# Designing a minibinder against YedF from Facklamia

Target, the sulfurtransferase-like selenium metabolism protein YedF: MAEYIVVINSDKLGSGNDDLGHTLMKSFVSVLAQAEELPKEVILYNGGVLLAKEGADTVEDLQSLADKGVSVKACGTCTSFYEMKDHLAVGEETNMRYILDAQRTAAKVVYPA

Starting design, a 63-residue minibinder: SLLARIGRVIGLIIRTITKIRRVRQAIRRKGASEKLRKRLRELIRILEKYIARAIRLIAEYLA

The predicted pose of the binder on its target:
């Protein structure tokens, strides 16, 4: 378990073509799930929470990370906004104070997008 | 590994079937509202997706 965390704020990696952005984010999560050095935690907020919604293409890989001991957290305000509190397939809800503290105290924050 | 991936997808299938059973139970108790019908259609679509994924992984493993 490495000393870094991953913070994801969108279901699209980068800006430009939206379909390509979704494809790239799926690829990023897949590569992360297979990494030799796994993060301590994956934090999802804003559009990033959609990656953990039931039926999302990224659920299999996020579950793989969770099975290997990686903490997966989704912003509760965001899951409420997207009406997915009952449809979170992987991870646990968290709040903005936790998200700030996690980013402030981590040795390294990987922030794709 | 391919076997580990197959196992995870089978786990997703089982969890989805459990959710479908719970929605069908709610329909029997409360009647079929549009919310419950929509939820059931969504879960069936998700189940089909995972079954197709499992079939592809099994085919890859056996090749």
């Amino acid at each position: 378990m490495a000393e870094y965390i991953v913070v994801i704020n969108s279901d699209k990696l980068g800006s430009g073509n939206d379909d390509l952005g979704h494809t790239l984010m799926k690829s990023f999560v897949s590569v992360l799930a297979q990494a030799e050095e796994l993060p301590k935690e994956v934090i999802l907020y804003n559009g990033g929470v959609l990656l953990a919604k039931e039926g999302a293409d990224t659920v299999e890989d996020l579950q793989s990370l969770a099975d290997k001991g990686v903490s997966v957290k989704a912003c509760g305000t965001c899951t409420s906004f997207y009406e997915m509190k009952d449809h979170l397939a992987v991870g646990e809800e968290t709040n903005m104070r936790y998200i700030l503290d996690a980013q402030r105290t981590a040795a390294k924050v990987v922030y794709p997008a | 590994s391919l076997l580990a991936r197959i196992g995870r997808v089978i786990g997703l299938i089982i969890r989805t079937i459990t959710k479908i059973r719970r929605v069908r139970q709610a329909i029997r108790r409360k009647g079929a509202s549009e919310k419950l019908r929509k939820r059931l259609r969504e879960l069936i679509r998700i189940l089909e997706k995972y079954i197709a994924r499992a079939i592809r992984l099994i085919a890859e493993y056996l090749a």

Both the structures and the verdicts on binding below are computed, the verdicts being drawn from how each predicted interface scores; nothing here was measured.

## Helix 2 and the loop around Glu54

The first variant carries four substitutions in the binder: Val9 to Ile and Lys19 to Arg in helix 1, and Arg39 to Asn and Lys49 to Arg in helix 2. It ranks worse than the starting design, which stays the best design so far. Neither binder settles into a reliable placement on the target, so there are no contacts to compare. The result belongs to the four changes together, and nothing shows which of them matters.

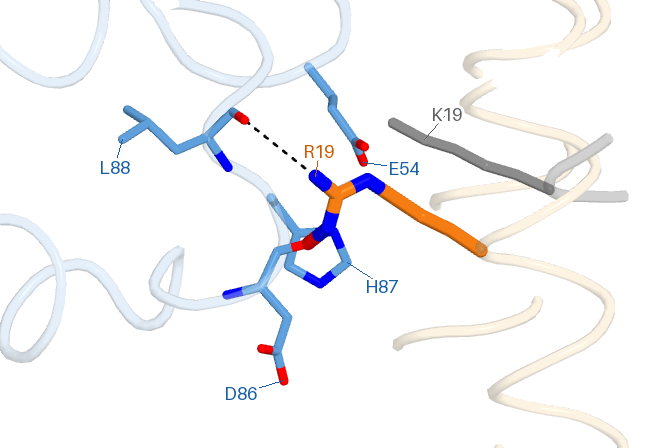
Close-up of Lys19 to Arg, with the old side chain in gray, the new one in orange and the target's Glu54, Asp86, His87 and Leu88 in blue. In every panel, a dashed line is a polar contact in that particular model; only those that persist from model to model count as bonds in the text.

The next variant makes a single substitution in the starting design, Arg39 to Tyr, in helix 2. It ranks far better and becomes the best design so far. Arg39 had no dependable contacts to describe. Tyr39 hydrogen-bonds to the target's Glu54 and lies against the target's His87. A likely reason is that an aromatic side chain suits a neighbor that is itself a ring, where arginine offers mainly charge.

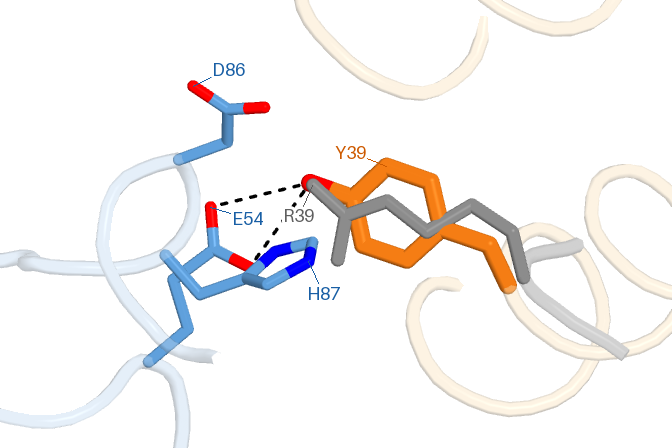
Close-up of Arg39 to Tyr beside the target's Glu54, Asp86 and His87.

Leu43 sits one helical turn beyond Tyr39. Substituting it, Leu43 to Lys, is predicted to be strongly deleterious, and the change is dropped. The leucine makes only a slight contact with the target's Glu54, and with lysine the predicted placement is no longer reliable. So small a contact does not account for so large a loss. Opposite charges should attract here, so the fault probably lies in putting a charged side chain where a nonpolar one had been.

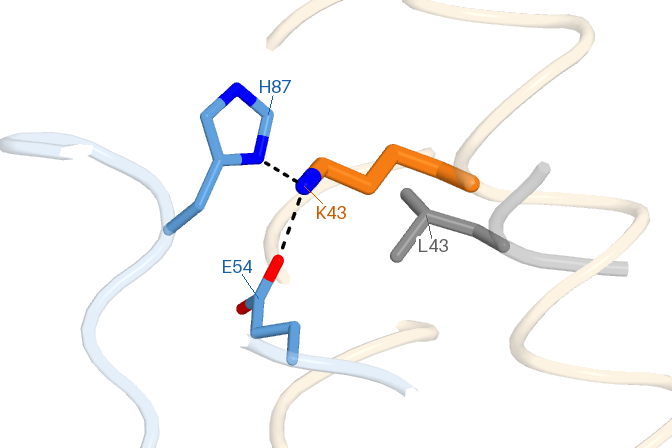
Close-up of Leu43 to Lys beside the target's Glu54 and His87.

## The charged rim: Lys53, Asp57 and Asp86

Four substitutions now go together into the Tyr39 design: Leu12 to Asn and Arg22 to Glu in helix 1, with Lys49 to Arg and Ala54 to Leu in helix 2. The variant is predicted to strengthen binding, and all four are carried forward. Leu12 rested against the target's Glu60; Asn12 hydrogen-bonds to Glu60 and Gln63, as a polar side chain can. Position 49 keeps its salt bridge with the target's Asp57 and its hydrogen bond to the backbone of Gly55, while positions 22 and 54 make no steady contact before or after.

Elsewhere, the binder's Arg5 gains a salt bridge with the target's Asp61, Glu42 gains one with Lys53, and Tyr50 now hydrogen-bonds to the backbone of Gly55. Arg15 and Tyr39 each lose a hydrogen bond. The gain cannot be assigned to any one of the four.

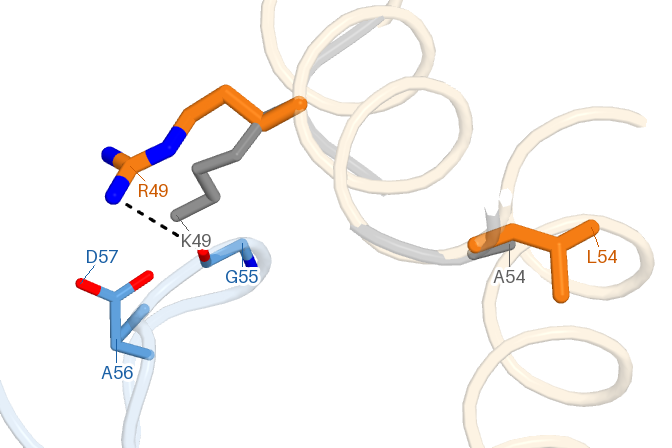
Close-up of Lys49 to Arg and Ala54 to Leu, the old binder laid onto the new pose, with the target's Gly55, Ala56 and Asp57.

Glu42 to Arg, in helix 2, reverses a charge. This variant ranks far worse, and Glu42 is kept. The glutamate forms a salt bridge with the target's Lys53 and lies along His87. The arginine instead brings a second positive charge close to Lys53, and repulsion between the two is the probable cause. The disturbance spreads: the binder's Arg49 and Arg53 both lose their salt bridges with the target's Asp57.

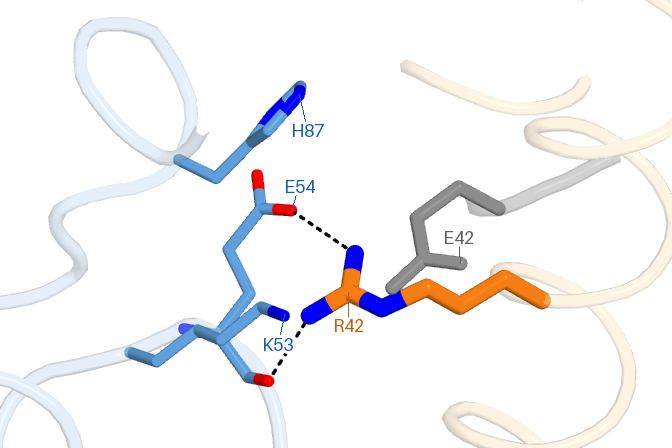
Close-up of Glu42 to Arg beside the target's Lys53, Glu54 and His87.

Lys19 to Arg, in helix 1, is tested by itself this time. The predicted effect is negative, though not among the largest, and lysine stays. Lys19 forms a salt bridge with the target's Glu54. Arg19 keeps that bridge and adds a hydrogen bond to the backbone of Asp86, so on contacts alone it looks at least as good. The contacts do not explain the drop.

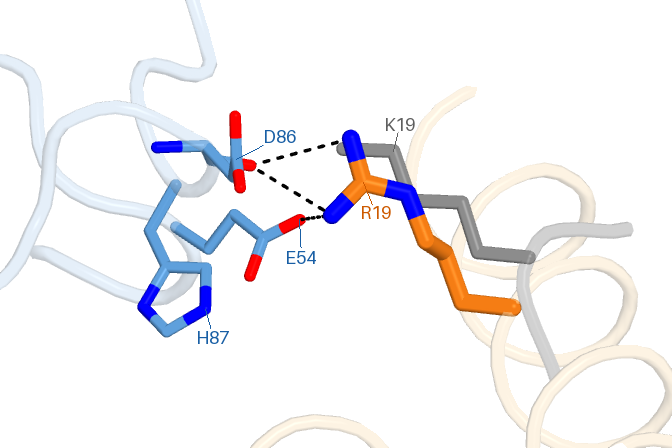
Close-up of Lys19 to Arg beside the target's Glu54, Asp86 and His87.

## Gly55 and the helix that carries Glu60

Tyr50 to Phe, in helix 2, removes one hydroxyl group and keeps the ring. The variant ranks far worse and is set aside. Tyr50 hydrogen-bonds to the backbone of the target's Gly55 and rests against that residue; with phenylalanine, the placement becomes unreliable. Since the ring is unchanged, the missing hydroxyl, and the hydrogen bond that goes with it, is the likely reason.

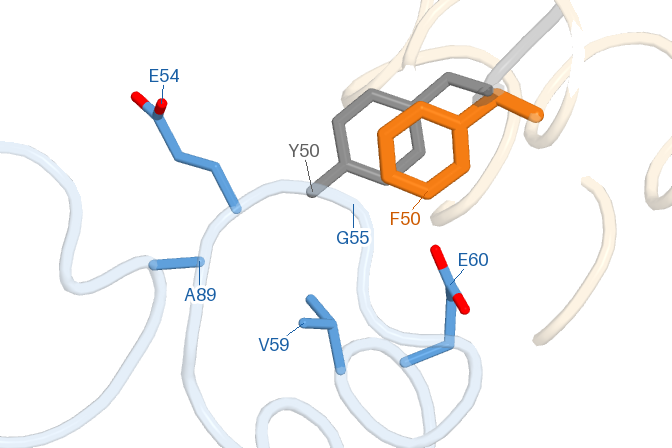
Close-up of Tyr50 to Phe beside the target's Glu54, Gly55, Val59, Glu60 and Ala89.

Arg8 to Asp, in helix 1, is predicted to weaken binding greatly, so the arginine remains. Arg8 lies against the target's Glu60 and Ser64 and forms a salt bridge with Asp67. Asp8 still touches Glu60, but its negative charge now sits close to that of Asp67. Attraction has probably given way to repulsion.

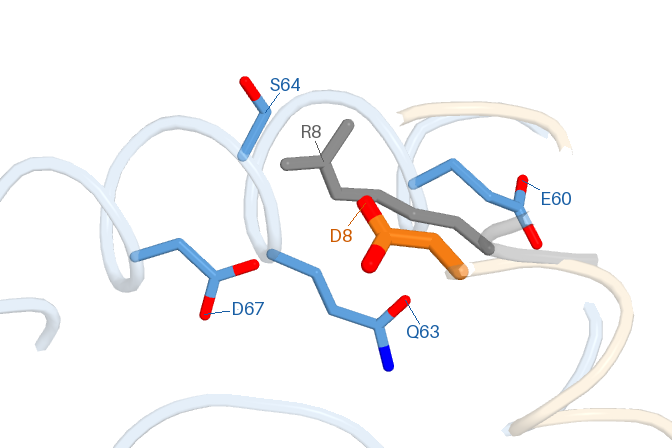
Close-up of Arg8 to Asp beside the target's Glu60, Gln63, Ser64 and Asp67.

Another four-part variant combines Asn12 to Phe and Lys19 to Arg in helix 1 with Tyr50 to Leu and Ala52 to Arg in helix 2. It ranks far worse, and none of the four is retained. Phe12 gives up the hydrogen bonds to the target's Glu60 and Gln63 and lies against them and Val59 instead. Leu50 loses the link to Gly55 and only grazes Glu60. Arg19 keeps its salt bridge with Glu54, and position 52 has no steady contact either way.

The binder's Arg5 and Glu42 also lose their salt bridges with the target's Asp61 and Lys53. The loss of polar contacts at positions 12 and 50 may contribute, but the shares cannot be separated.

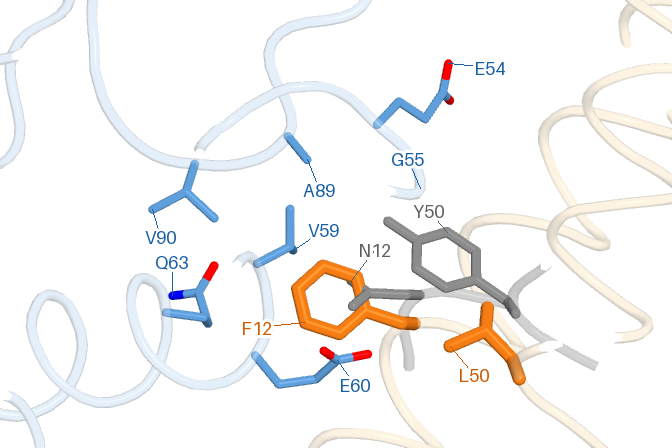
Close-up of Asn12 to Phe and Tyr50 to Leu, with the target's Glu54, Gly55, Val59, Glu60, Gln63, Ala89 and Val90.

Lys19 to Gln keeps a polar side chain in helix 1 but removes its charge. The substitution is predicted to be very harmful, and lysine is kept once more. The salt bridge between Lys19 and the target's Glu54 has no counterpart in the variant, whose placement is not reliable. A neutral glutamine cannot pair with an acid as lysine does, which plausibly explains the fall.

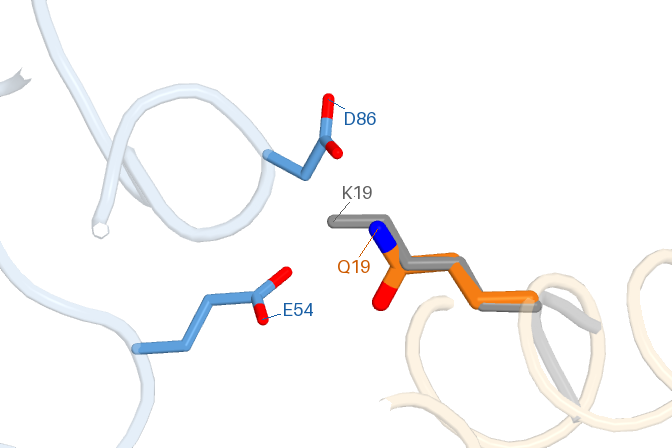
Close-up of Lys19 to Gln, the variant laid onto the earlier design's pose, with the target's Glu54 and Asp86.

## Helix 1, from its first turn to Lys19

Leu2 to Lys lies at the very start of helix 1. The predicted effect is positive, and the variant becomes the best design so far. Neither leucine nor lysine makes a steady contact with the target at this position, so the contacts offer no explanation for the gain.

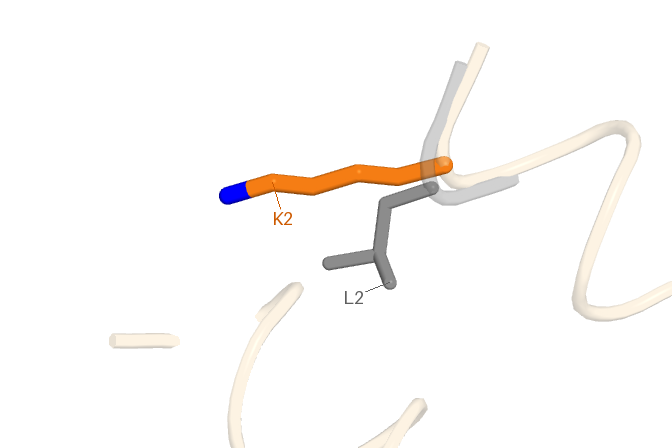
Close-up of Leu2 to Lys, where no target residue is close enough to be drawn.

Arg8 to Asn is now tried on the Lys2 design. It ranks far worse and is not carried forward. Arg8 touches the target's Glu60, Gln63 and Ser64 and holds its salt bridge with Asp67. Asn8 hydrogen-bonds to the backbone of Glu60 and stays against Glu60 and Gln63, but the salt bridge is gone. A neutral side chain cannot replace it, which is the likely reason. Farther away, the binder's Lys38 also loses its salt bridge with the target's Glu83.

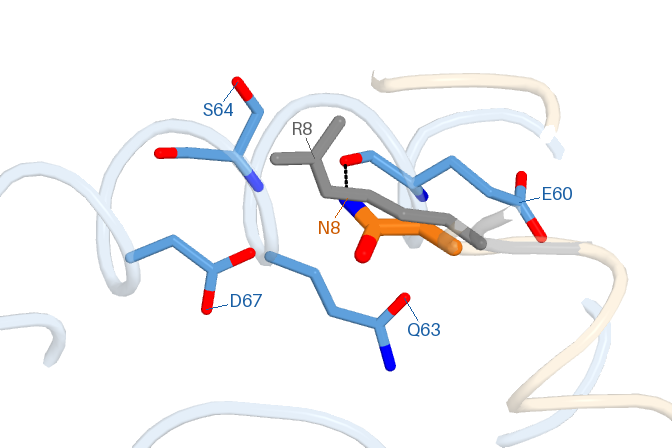
Close-up of Arg8 to Asn beside the target's Glu60, Gln63, Ser64 and Asp67.

Lys19 to Arg returns on this newer background. The variant again ranks worse, and lysine stays. Lys19 now has both a salt bridge with the target's Glu54 and a hydrogen bond to the backbone of Asp86. Arg19 keeps only the hydrogen bond, while the binder's Arg15 takes over the salt bridge with Glu54 and Tyr50 also turns to that residue. With one contact lost and others gained, the cause remains unclear.

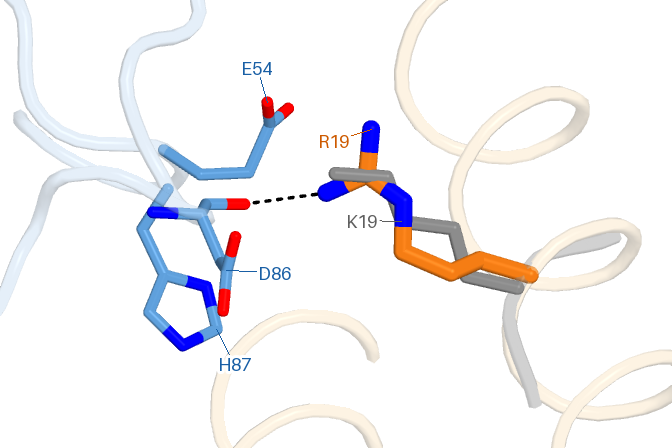
Close-up of Lys19 to Arg beside the target's Glu54, Asp86 and His87.

Arg5 to Ile replaces a charged side chain with a nonpolar one, one turn before Arg8. The predicted effect is strongly negative, and arginine is retained. Arg5 forms a salt bridge with the target's Asp61, whereas Ile5 just brushes Glu60 and Asp61. An uncharged side chain between two acids probably suits this spot poorly.

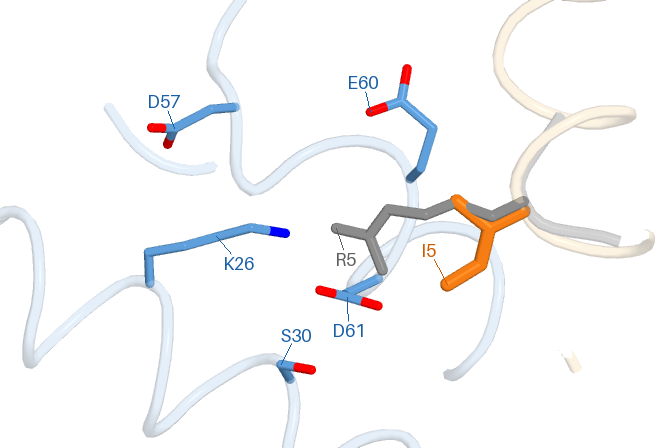
Close-up of Arg5 to Ile beside the target's Lys26, Ser30, Asp57, Glu60 and Asp61.

Arg5 to Trp puts a large aromatic side chain at the same position. It too ranks far worse, and the best design so far is unchanged. Trp5 has more contact than isoleucine did, lying against the target's Glu60 and Asp61, but it has no charge to pair with Asp61. That missing charge is again the simplest explanation.

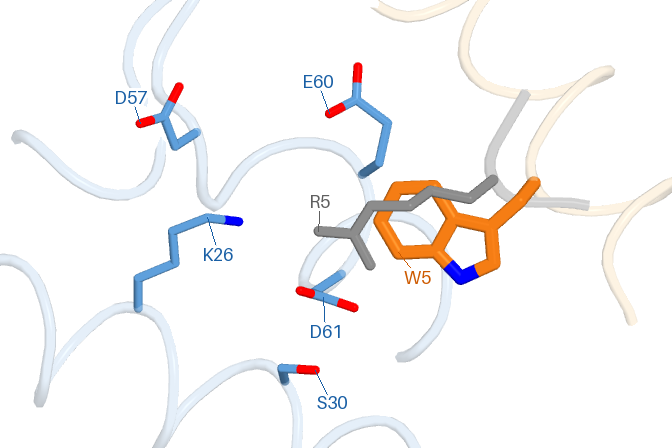
Close-up of Arg5 to Trp beside the target's Lys26, Ser30, Asp57, Glu60 and Asp61.

Arg5 to Lys keeps the positive charge on a different side chain. The substitution is predicted to be neutral, and arginine stays in place. Lys5 preserves the salt bridge with the target's Asp61 and also lies against Glu60. Retaining the charge probably accounts for the unchanged ranking.

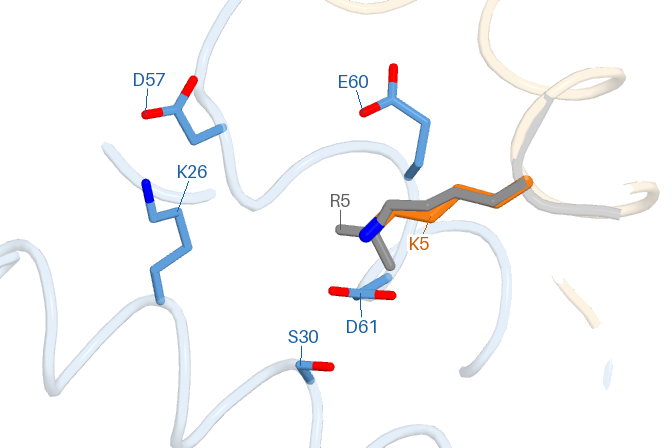
Close-up of Arg5 to Lys beside the target's Lys26, Ser30, Asp57, Glu60 and Asp61.

The overall best is therefore the Lys2 design, which also carries Asn12, Glu22, Tyr39, Arg49 and Leu54. It ranks far better than the starting design, and its predicted placement is confident.

Final design: SKLARIGRVIGNIIRTITKIREVRQAIRRKGASEKLRKYLRELIRILERYIARLIRLIAEYLA

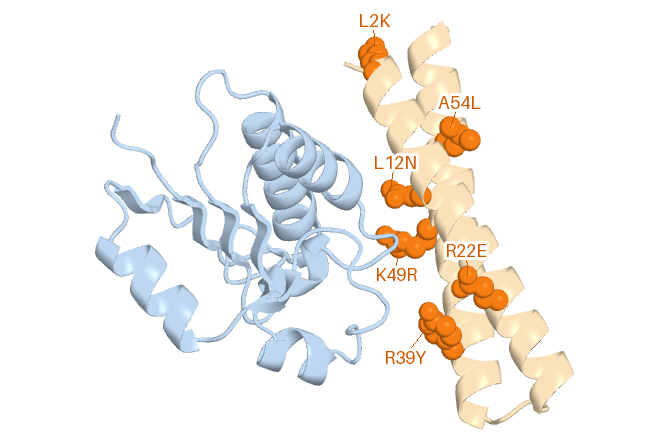
The whole final complex, with the target in pale blue, the binder in pale orange and the side chains that differ from the start as orange spheres.

## What this target wants from a binder

The predictions favor a binder that answers the target's acidic surface with well-placed positive charge. At position 5, arginine and lysine rank about the same, while isoleucine and tryptophan rank far worse, so charge facing Asp61 appears to matter more than bulk. Position 8 favors arginine, facing Asp67, over either asparagine or aspartate. Position 19 favors lysine near Glu54: glutamine costs a great deal, and arginine alone ranks worse on two backgrounds for reasons the contacts leave open.

Helix 2 needs more variety. Tyrosine is favored at position 39, against His87, and at position 50, where its hydroxyl seems important beside Gly55. Glutamate suits position 42 because the target presents a positive charge there, Lys53. Leucine is preferred to lysine at position 43, despite its slight contact.

Other lessons are less certain. Asn12 and Arg49 make polar contacts with the target, but they arrived alongside other changes, so their separate value is unknown. Lys2 helps in the predictions without touching the target. Lys38 and Arg53 form salt bridges in the final design, yet neither was varied.

What the predictions advise against is placing like charges together, as at positions 8 and 42, and giving up a charged or hydrogen-bonding side chain for one that merely fills space, as at positions 5 and 50.